Scientist: The target is a GlcG/HbpS family heme-binding protein from unclassified Nocardioides.

Target sequence: MRLETAQRLLASVHAAATESSLRVSIVVVDARGIEVASARMDEATWFTLGIARSKARSAVAFGRPSADLGAMREAHPDVWRLADDQLPFEATTLPGGILVHDAEGAVVGAIGVSGAAPEEDVRVAQGAVSDLAAGHDSDVPSRGTGL

Starting minibinder: SEEEKREIIRRLLRIFRRIFRRVVSEDVSQGLADGLVRLYFAILSSSPEEAEELEERLEEAAEAFLPENPPSDPEEIERRAEEFRRAVAEAAAR

Co-folded model of the target and the binder:
């Protein structure tokens, strides 16, 4: 996860959340779960930053959206418990942690969003990841003016 | 069937519990937890026949790396567990 990529993800979620009148916290981690960048929108509740961090870390730790962990925990609590017991942090099953892949499909990190309804957290996080994927073609040598 | 997949998942839990009792490295334990979760979702998306084949391969890999009479050297145990972790990751990649 490059810092520039993380900054684009933050800006994309911020724009989408603003458009929908949401107030969220956003955390971007690398493939090892180390925080690269974070933001708390003005008036987002103070504890949402910690929740967003937990969502991003959980998604990377298990290579799945954090929402998928909830379904697993419901169906097979023993699988969840055994896996979560190995982590140096308490993982979350809350929706809003989304994997970030590179152009080759390898996981480079995750984004976590918290502060809205679970569906809205996921929607803005997934939208930012989708926008980033569409932007990978910008590696084509094309130097437009800054207008 | 759902019942067959649940039984396969229970067998995988027994394998992983046995391995986690022997592994002391946090990095290896965390990688195996990642592998367990990936295998769980791979089994859910597989046919019962594919899931059974996957479990049988993993049982064989577990016996190859941590047999009933395992080595006593902690460094050798950790090295074999890392090899098992890689086998799990490769199997779960599909």
């Amino acid at each position: 996860m490059r810092l520039e990529t993380a900054q684009r993800l933050l800006a994309s979620v911020h724009a989408a959340a603003t458009e929908s009148s949401l107030r969220v916290s956003i955390v971007v981690v690398d493939a090892r779960g180390i925080e690269v960048a974070s933001a708390r929108m003005d008036e987002a509740t103070w504890f949402t930053l910690g929740i967003a961090r937990s969502k991003a870390r959980s998604a990377v730790a298990f290579g799945r959206p954090s929402a998928d962990l909830g379904a697993m925990r419901e169906a097979h609590p023993d699988v969840w418990r055994l896996a979560d017991d190995q982590l140096p942090f308490e993982a979350t099953t809350l929706p809003g942690g989304i994997l970030v892949h590179d152009a080759e499909g390898a996981v480079v990190g995750a984004i976590g969003v918290s502060g809205a309804a679970p569906e809205e957290d996921v929607r803005v996080a997934q939208g930012a990841v989708s926008d980033l994927a569409a932007g990978h073609d910008s590696d084509v040598p094309s130097r437009g003016t800054g207008l | 069937s759902e019942e067959e997949k649940r039984e396969i998942i229970r067998r995988l839990l027994r394998i992983f519990r046995r391995i986690f009792r022997r592994v002391v490295s946090e990095d290896v334990s965390q990688g195996l937890a990642d592998g367990l979760v990936r295998l769980y979702f791979a089994i859910l998306s597989s046919s019962p026949e594919e899931a059974e084949e996957l479990e049988e391969r993993l049982e064989e890999a577990a016996e190859a790396f941590l047999p009933e009479n395992p080595p006593s050297d902690p460094e050798e145990i950790e090295r074999r567990a890392e090899e098992f972790r890689r086998a799990v990751a490769e199997a779960a990649a599909r």

All structures and binding outcomes here are computed from modelled complexes, not measured.

Scientist: What's the predicted effect of the binder swaps Arg6Trp, Arg17Ala and Phe20Tyr?

Colleague: Negative, heavily so, with no reliable pose. In the starting binder's first helix, Arg6 grazes target His76, Arg17 forms a salt bridge with Asp78, and Phe20 rests on Leu82 and Gln86. Alanine cannot make that bridge and the other swaps add bulk, but their effects can't be separated.

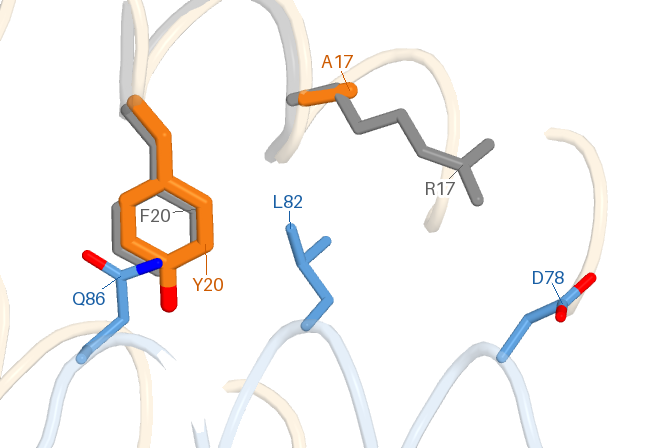
Phe20Tyr and Arg17Ala by target Asp78, Leu82 and Gln86, with old side chains gray, new ones orange and target residues blue. These views use one predicted model apiece and draw its polar contacts as dashes; only those that persist from model to model count as bonds in the text.

Scientist: Are Arg38Met and Phe41Met predicted to make the binder engage more strongly?

Colleague: No, less strongly. Both lie in the second helix. Position 38 only brushes the target either way, but Phe41 lies against target Arg64, Asp68 and Met72, whereas Met41 hardly reaches Arg64 and Met72. A flexible chain probably covers that patch less well than a flat ring.

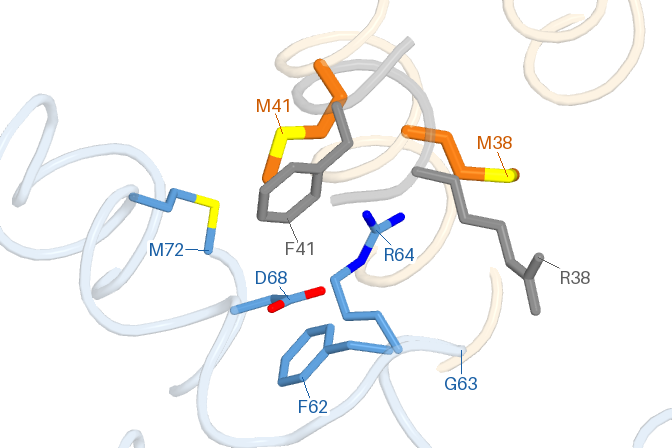
Phe41Met and Arg38Met near target Phe62, Arg64, Asp68 and Met72.

Scientist: Pick the word for modelled binding with Tyr40Phe and Phe41Ser: stronger or weaker?

Colleague: Much weaker, and the binder can't be placed with confidence. Tyr40, also in the second helix, normally contacts target Met72, His76 and Val79. Losing its hydroxyl along with the neighbouring ring may undermine a shared aromatic anchor.

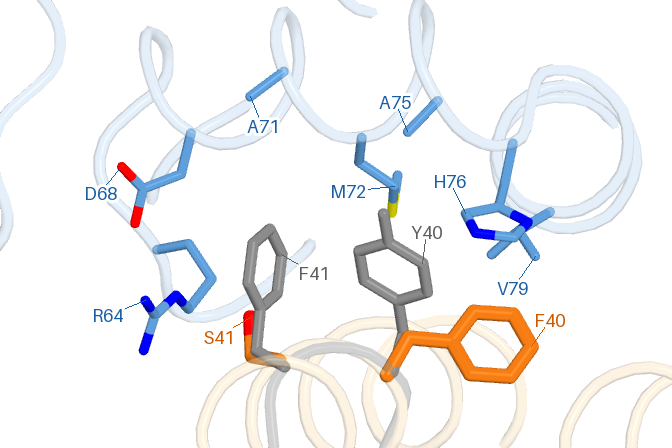
Tyr40Phe and Phe41Ser overlaid on the earlier pose, near target Arg64, Asp68, Met72, His76 and Val79.

Scientist: What's the predicted effect of Arg6Lys, Phe20Tyr and Tyr40Phe?

Colleague: Strongly negative, again without a trustworthy pose. Lysine keeps the charge at a position that only skims target His76, so I suspect the hydroxyl added by target Leu82 or the one removed by His76. Both of those swaps appear in earlier losses, though never alone.

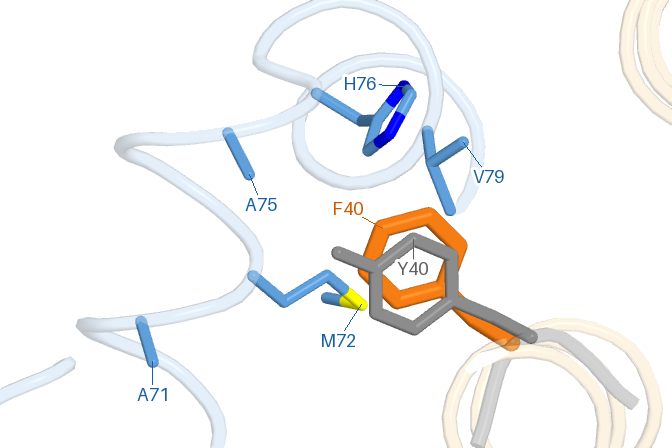
Tyr40Phe overlaid on the earlier pose, near target Met72, His76 and Val79.

Scientist: Should we expect Leu13Val and Asp34Ile to tighten binding?

Colleague: Yes, and this candidate becomes the running best. In the first helix, Val13 keeps leucine's contact with target Asp78 and trades Val79 for Leu82, which binder Arg17 leaves. In the second, Ile34 touches only lightly but removes a charge beside nonpolar target Ala61 and Phe62. Binder Arg38 now packs against Phe62 and hydrogen-bonds to the backbone of Val60 and Ala61, so the gain may be partly indirect.

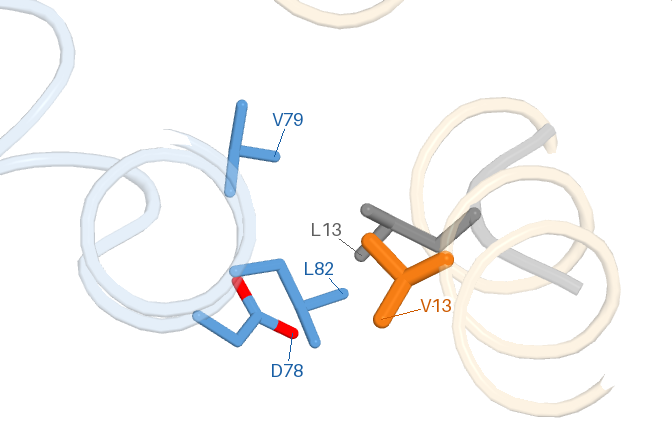
Leu13Val beside target Asp78, Val79 and Leu82.

Scientist: Adding Arg17Glu, Phe20Leu and Ala33Gly to that, is predicted binding stronger or weaker?

Colleague: Stronger, so all three carry forward. Arg17 has come to sit near target Arg81, a like charge; Glu17 removes that repulsion and touches Leu82. Leu20 retains the contacts with Leu82 and Gln86. In the second helix, Ala33 presses on target Ala83, Gln86 and Leu87, while glycine makes only faint contact, perhaps letting the helix settle closer. No single swap can take the credit.

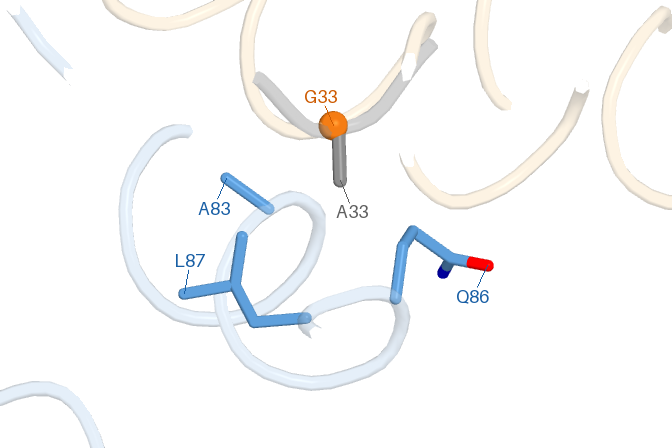
Ala33Gly facing target Ala83, Gln86 and Leu87.

Scientist: What do Ser29Arg and Asp73Pro do to predicted binding?

Colleague: The effect is positive, giving a new running best. Ser29, in the second helix, scarcely reaches target Gln86, but the longer arginine hydrogen-bonds to it. Position 73 is in a loop with no lasting target contact before or after. The new bond is the visible explanation, though proline might help by stiffening the loop.

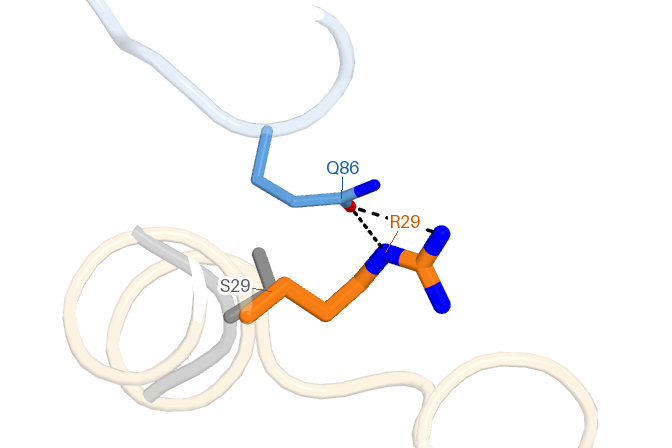
Ser29Arg beside target Gln86.

Scientist: Will Gln30Glu and Gly33Ala give stronger engagement in the model?

Colleague: No, weaker, so the running best stands. Second-helix position 30 rests on target Pro88 either way, but now brings a charge to that nonpolar ring. Ala33 regains contact with target Ala83 and Gln86, yet its methyl may hold the helix away. Either could be responsible.

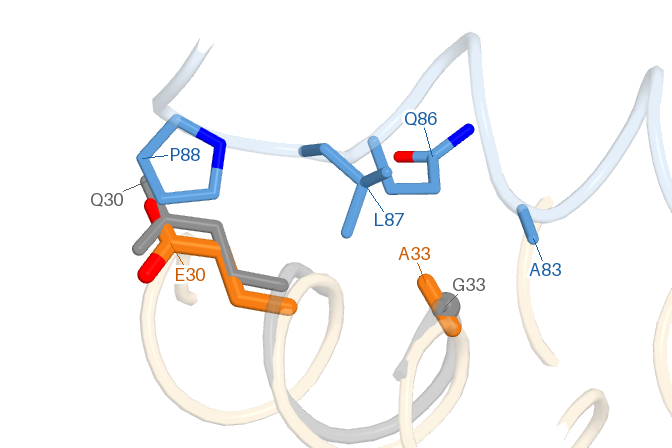
Gly33Ala and Gln30Glu near target Ala83, Gln86, Leu87 and Pro88.

Scientist: Stronger or weaker for predicted binding with Leu20Tyr and Leu36Ile?

Colleague: Weaker. Tyr20 reaches target Leu82 as well as Gln86, and second-helix Ile36 keeps leucine's partners, Val79 and Leu82. Binder Arg29 gains packing on Gln86, while Glu17 loses Leu82. These contacts don't clearly explain the drop; the larger ring or isoleucine's branching near the backbone may fit less well.

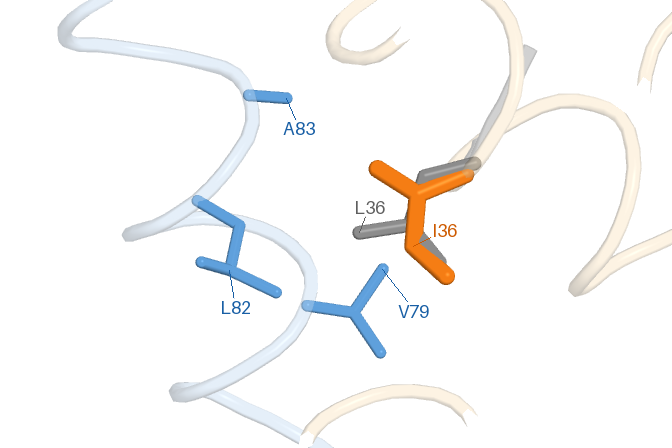
Leu36Ile against target Val79, Leu82 and Ala83.

Scientist: What's the expected effect of Gly33Pro and Arg38Phe?

Colleague: Sharply negative. Phe38 still meets target Phe62 but cannot make arginine's hydrogen bonds to the Val60 and Ala61 backbone. Pro33 pushes against target Leu82, Ala83 and Gln86, and proline tends to distort helices. Binder Ile34 gains Leu87, but Leu20 loses Gln86 and Tyr40 loses Val79, suggesting a shifted fit.

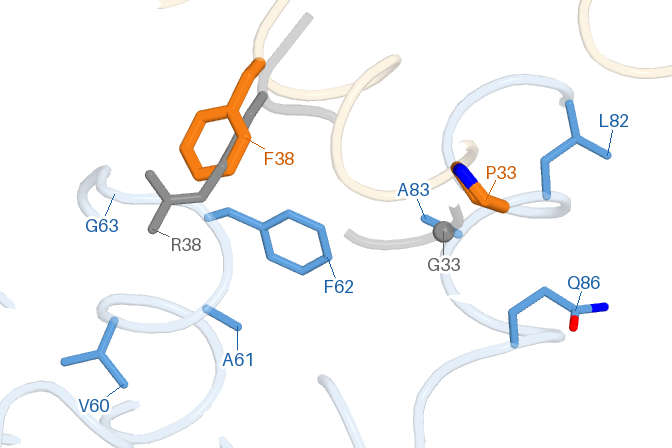
Arg38Phe and Gly33Pro near target Val60, Ala61, Phe62, Leu82, Ala83 and Gln86.

Scientist: Are Ile9Leu and Glu17Met predicted to strengthen the interaction?

Colleague: No, they weaken it. First-helix position 9 contacts target His76 with either side chain. In the running best, Glu17 forms a salt bridge with target Arg81; methionine keeps the Leu82 contact but has no charge to offer. That seems the likeliest cost, although binder Tyr40 also slips off Val79.

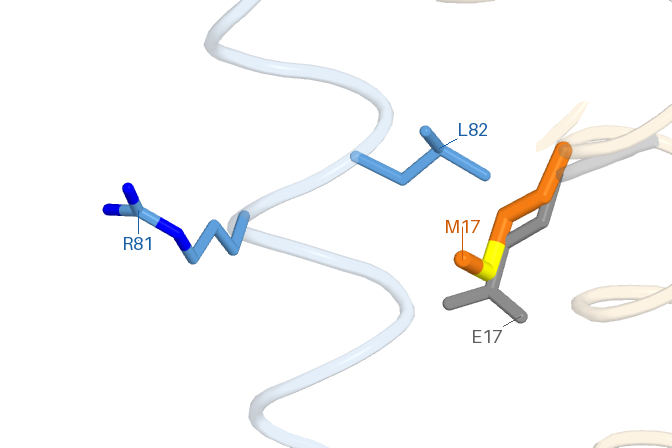
Glu17Met beside target Arg81 and Leu82.

Scientist: Which word fits modelled binding with Arg38Gly and Phe41Leu, stronger or weaker?

Colleague: Weaker. Gly38 gives up the backbone hydrogen bonds and the packing on target Phe62. Phe41 spans target Arg64, Asp68, Leu69 and Met72, whereas Leu41 holds only Arg64. Binder Ile34 picks up Leu87, apparently too little to compensate.

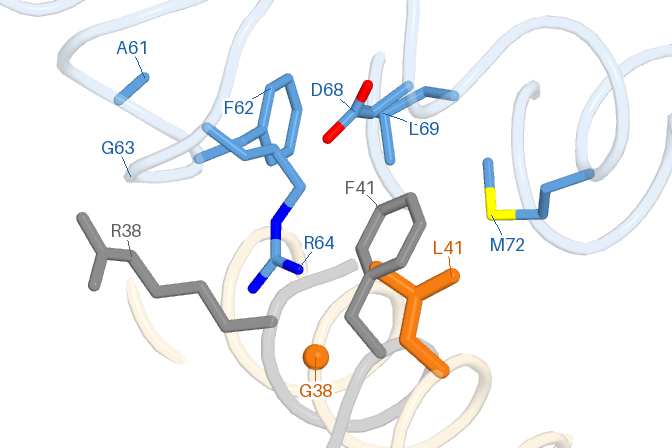
Phe41Leu and Arg38Gly near target Ala61, Phe62, Arg64, Asp68, Leu69 and Met72.

Scientist: How do Ile9Glu and Gly33Tyr affect predicted binding?

Colleague: Negatively, by a wide margin, and no convincing pose emerges. Glutamate puts a charge where isoleucine makes nonpolar contact with target His76. Tyrosine needs room by target Ala83 and Gln86 that glycine doesn't, so crowding is plausible.

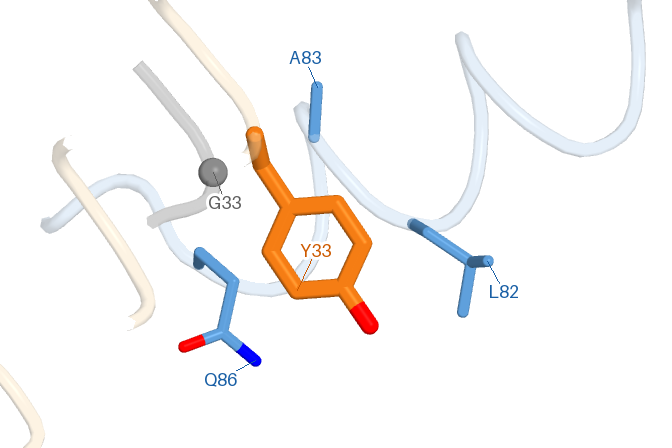
Gly33Tyr near target Leu82, Ala83 and Gln86.

Scientist: Would Ile9Leu, Arg29Ser and Tyr40Leu be expected to engage the target more strongly?

Colleague: No, far less strongly, with no dependable pose. Serine gives up the hydrogen bond to target Gln86, and Leu40 removes the ring that meets Met72, His76 and Val79. Leu9 and Ser29 each occur in earlier designs that keep a pose, so losing Tyr40 is my main suspect.

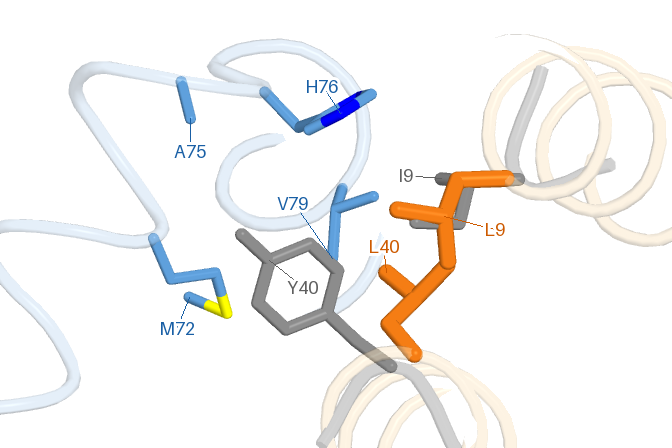
Tyr40Leu and Ile9Leu overlaid on the earlier pose, near target Met72, His76 and Val79.

Scientist: And with Glu17Leu and Gly33Met, is predicted binding stronger or weaker?

Colleague: Much weaker. Leu17 keeps target Leu82 but forfeits the Arg81 salt bridge. Met33 adds contact with target Leu82, Ala83 and Gln86, yet binder Leu20 loses Gln86 and Tyr40 loses Val79, just as with Pro33. Bulk here may wedge the surfaces apart.

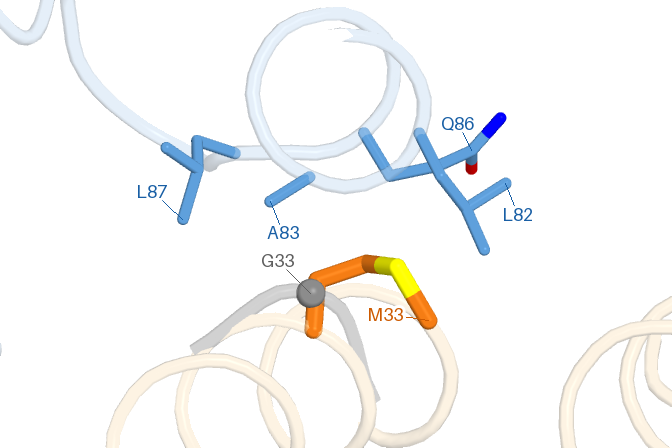
Gly33Met against target Leu82, Ala83, Gln86 and Leu87.

Scientist: Which design comes out best overall?

Colleague: The one carrying Leu13Val, Arg17Glu, Phe20Leu, Ser29Arg, Ala33Gly, Asp34Ile and Asp73Pro. It is predicted to bind far better than the start, with a confidently modelled interface.

Its sequence: SEEEKREIIRRLVRIFERILRRVVSEDVRQGLGIGLVRLYFAILSSSPEEAEELEERLEEAAEAFLPENPPSPPEEIERRAEEFRRAVAEAAAR

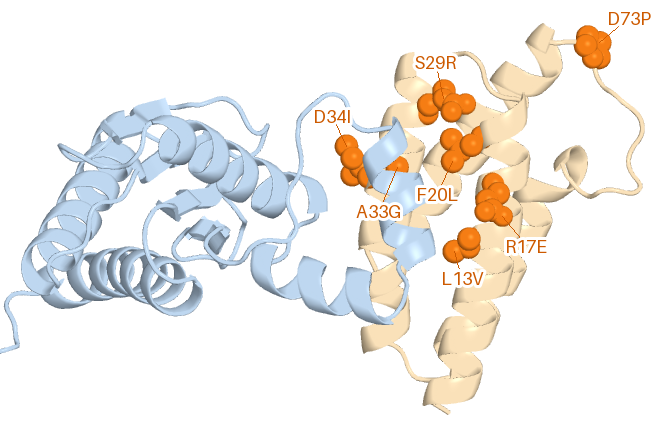
The whole final complex, with the target pale blue, the binder pale orange and side chains that differ from the start as orange spheres.

Scientist: So what does this target want from a binder?

Colleague: The predictions favor a nonpolar core on the binder's second helix: Ile34, Leu36 and Val37 against target Phe62, Met72, Val79 and Leu82, with Tyr40 by His76 and the Phe41 ring spanning Arg64 to Met72. On the first helix, they favor aliphatic side chains at 9, 13 and 20, facing target His76, Asp78 and Gln86. Around these, they favor matched polar partners: binder Glu17 for target Arg81, Arg29 for Gln86, and Arg38 for the Val60 and Ala61 backbone.

They favor glycine at binder position 33, where extra contact comes with poorer results. Avoid bulk or proline there, replacing Tyr40 or Phe41, and stripping those polar partners; be wary of tyrosine at 20 and acids at 9 or 30. Since every candidate combines swaps, each single-position preference remains an inference.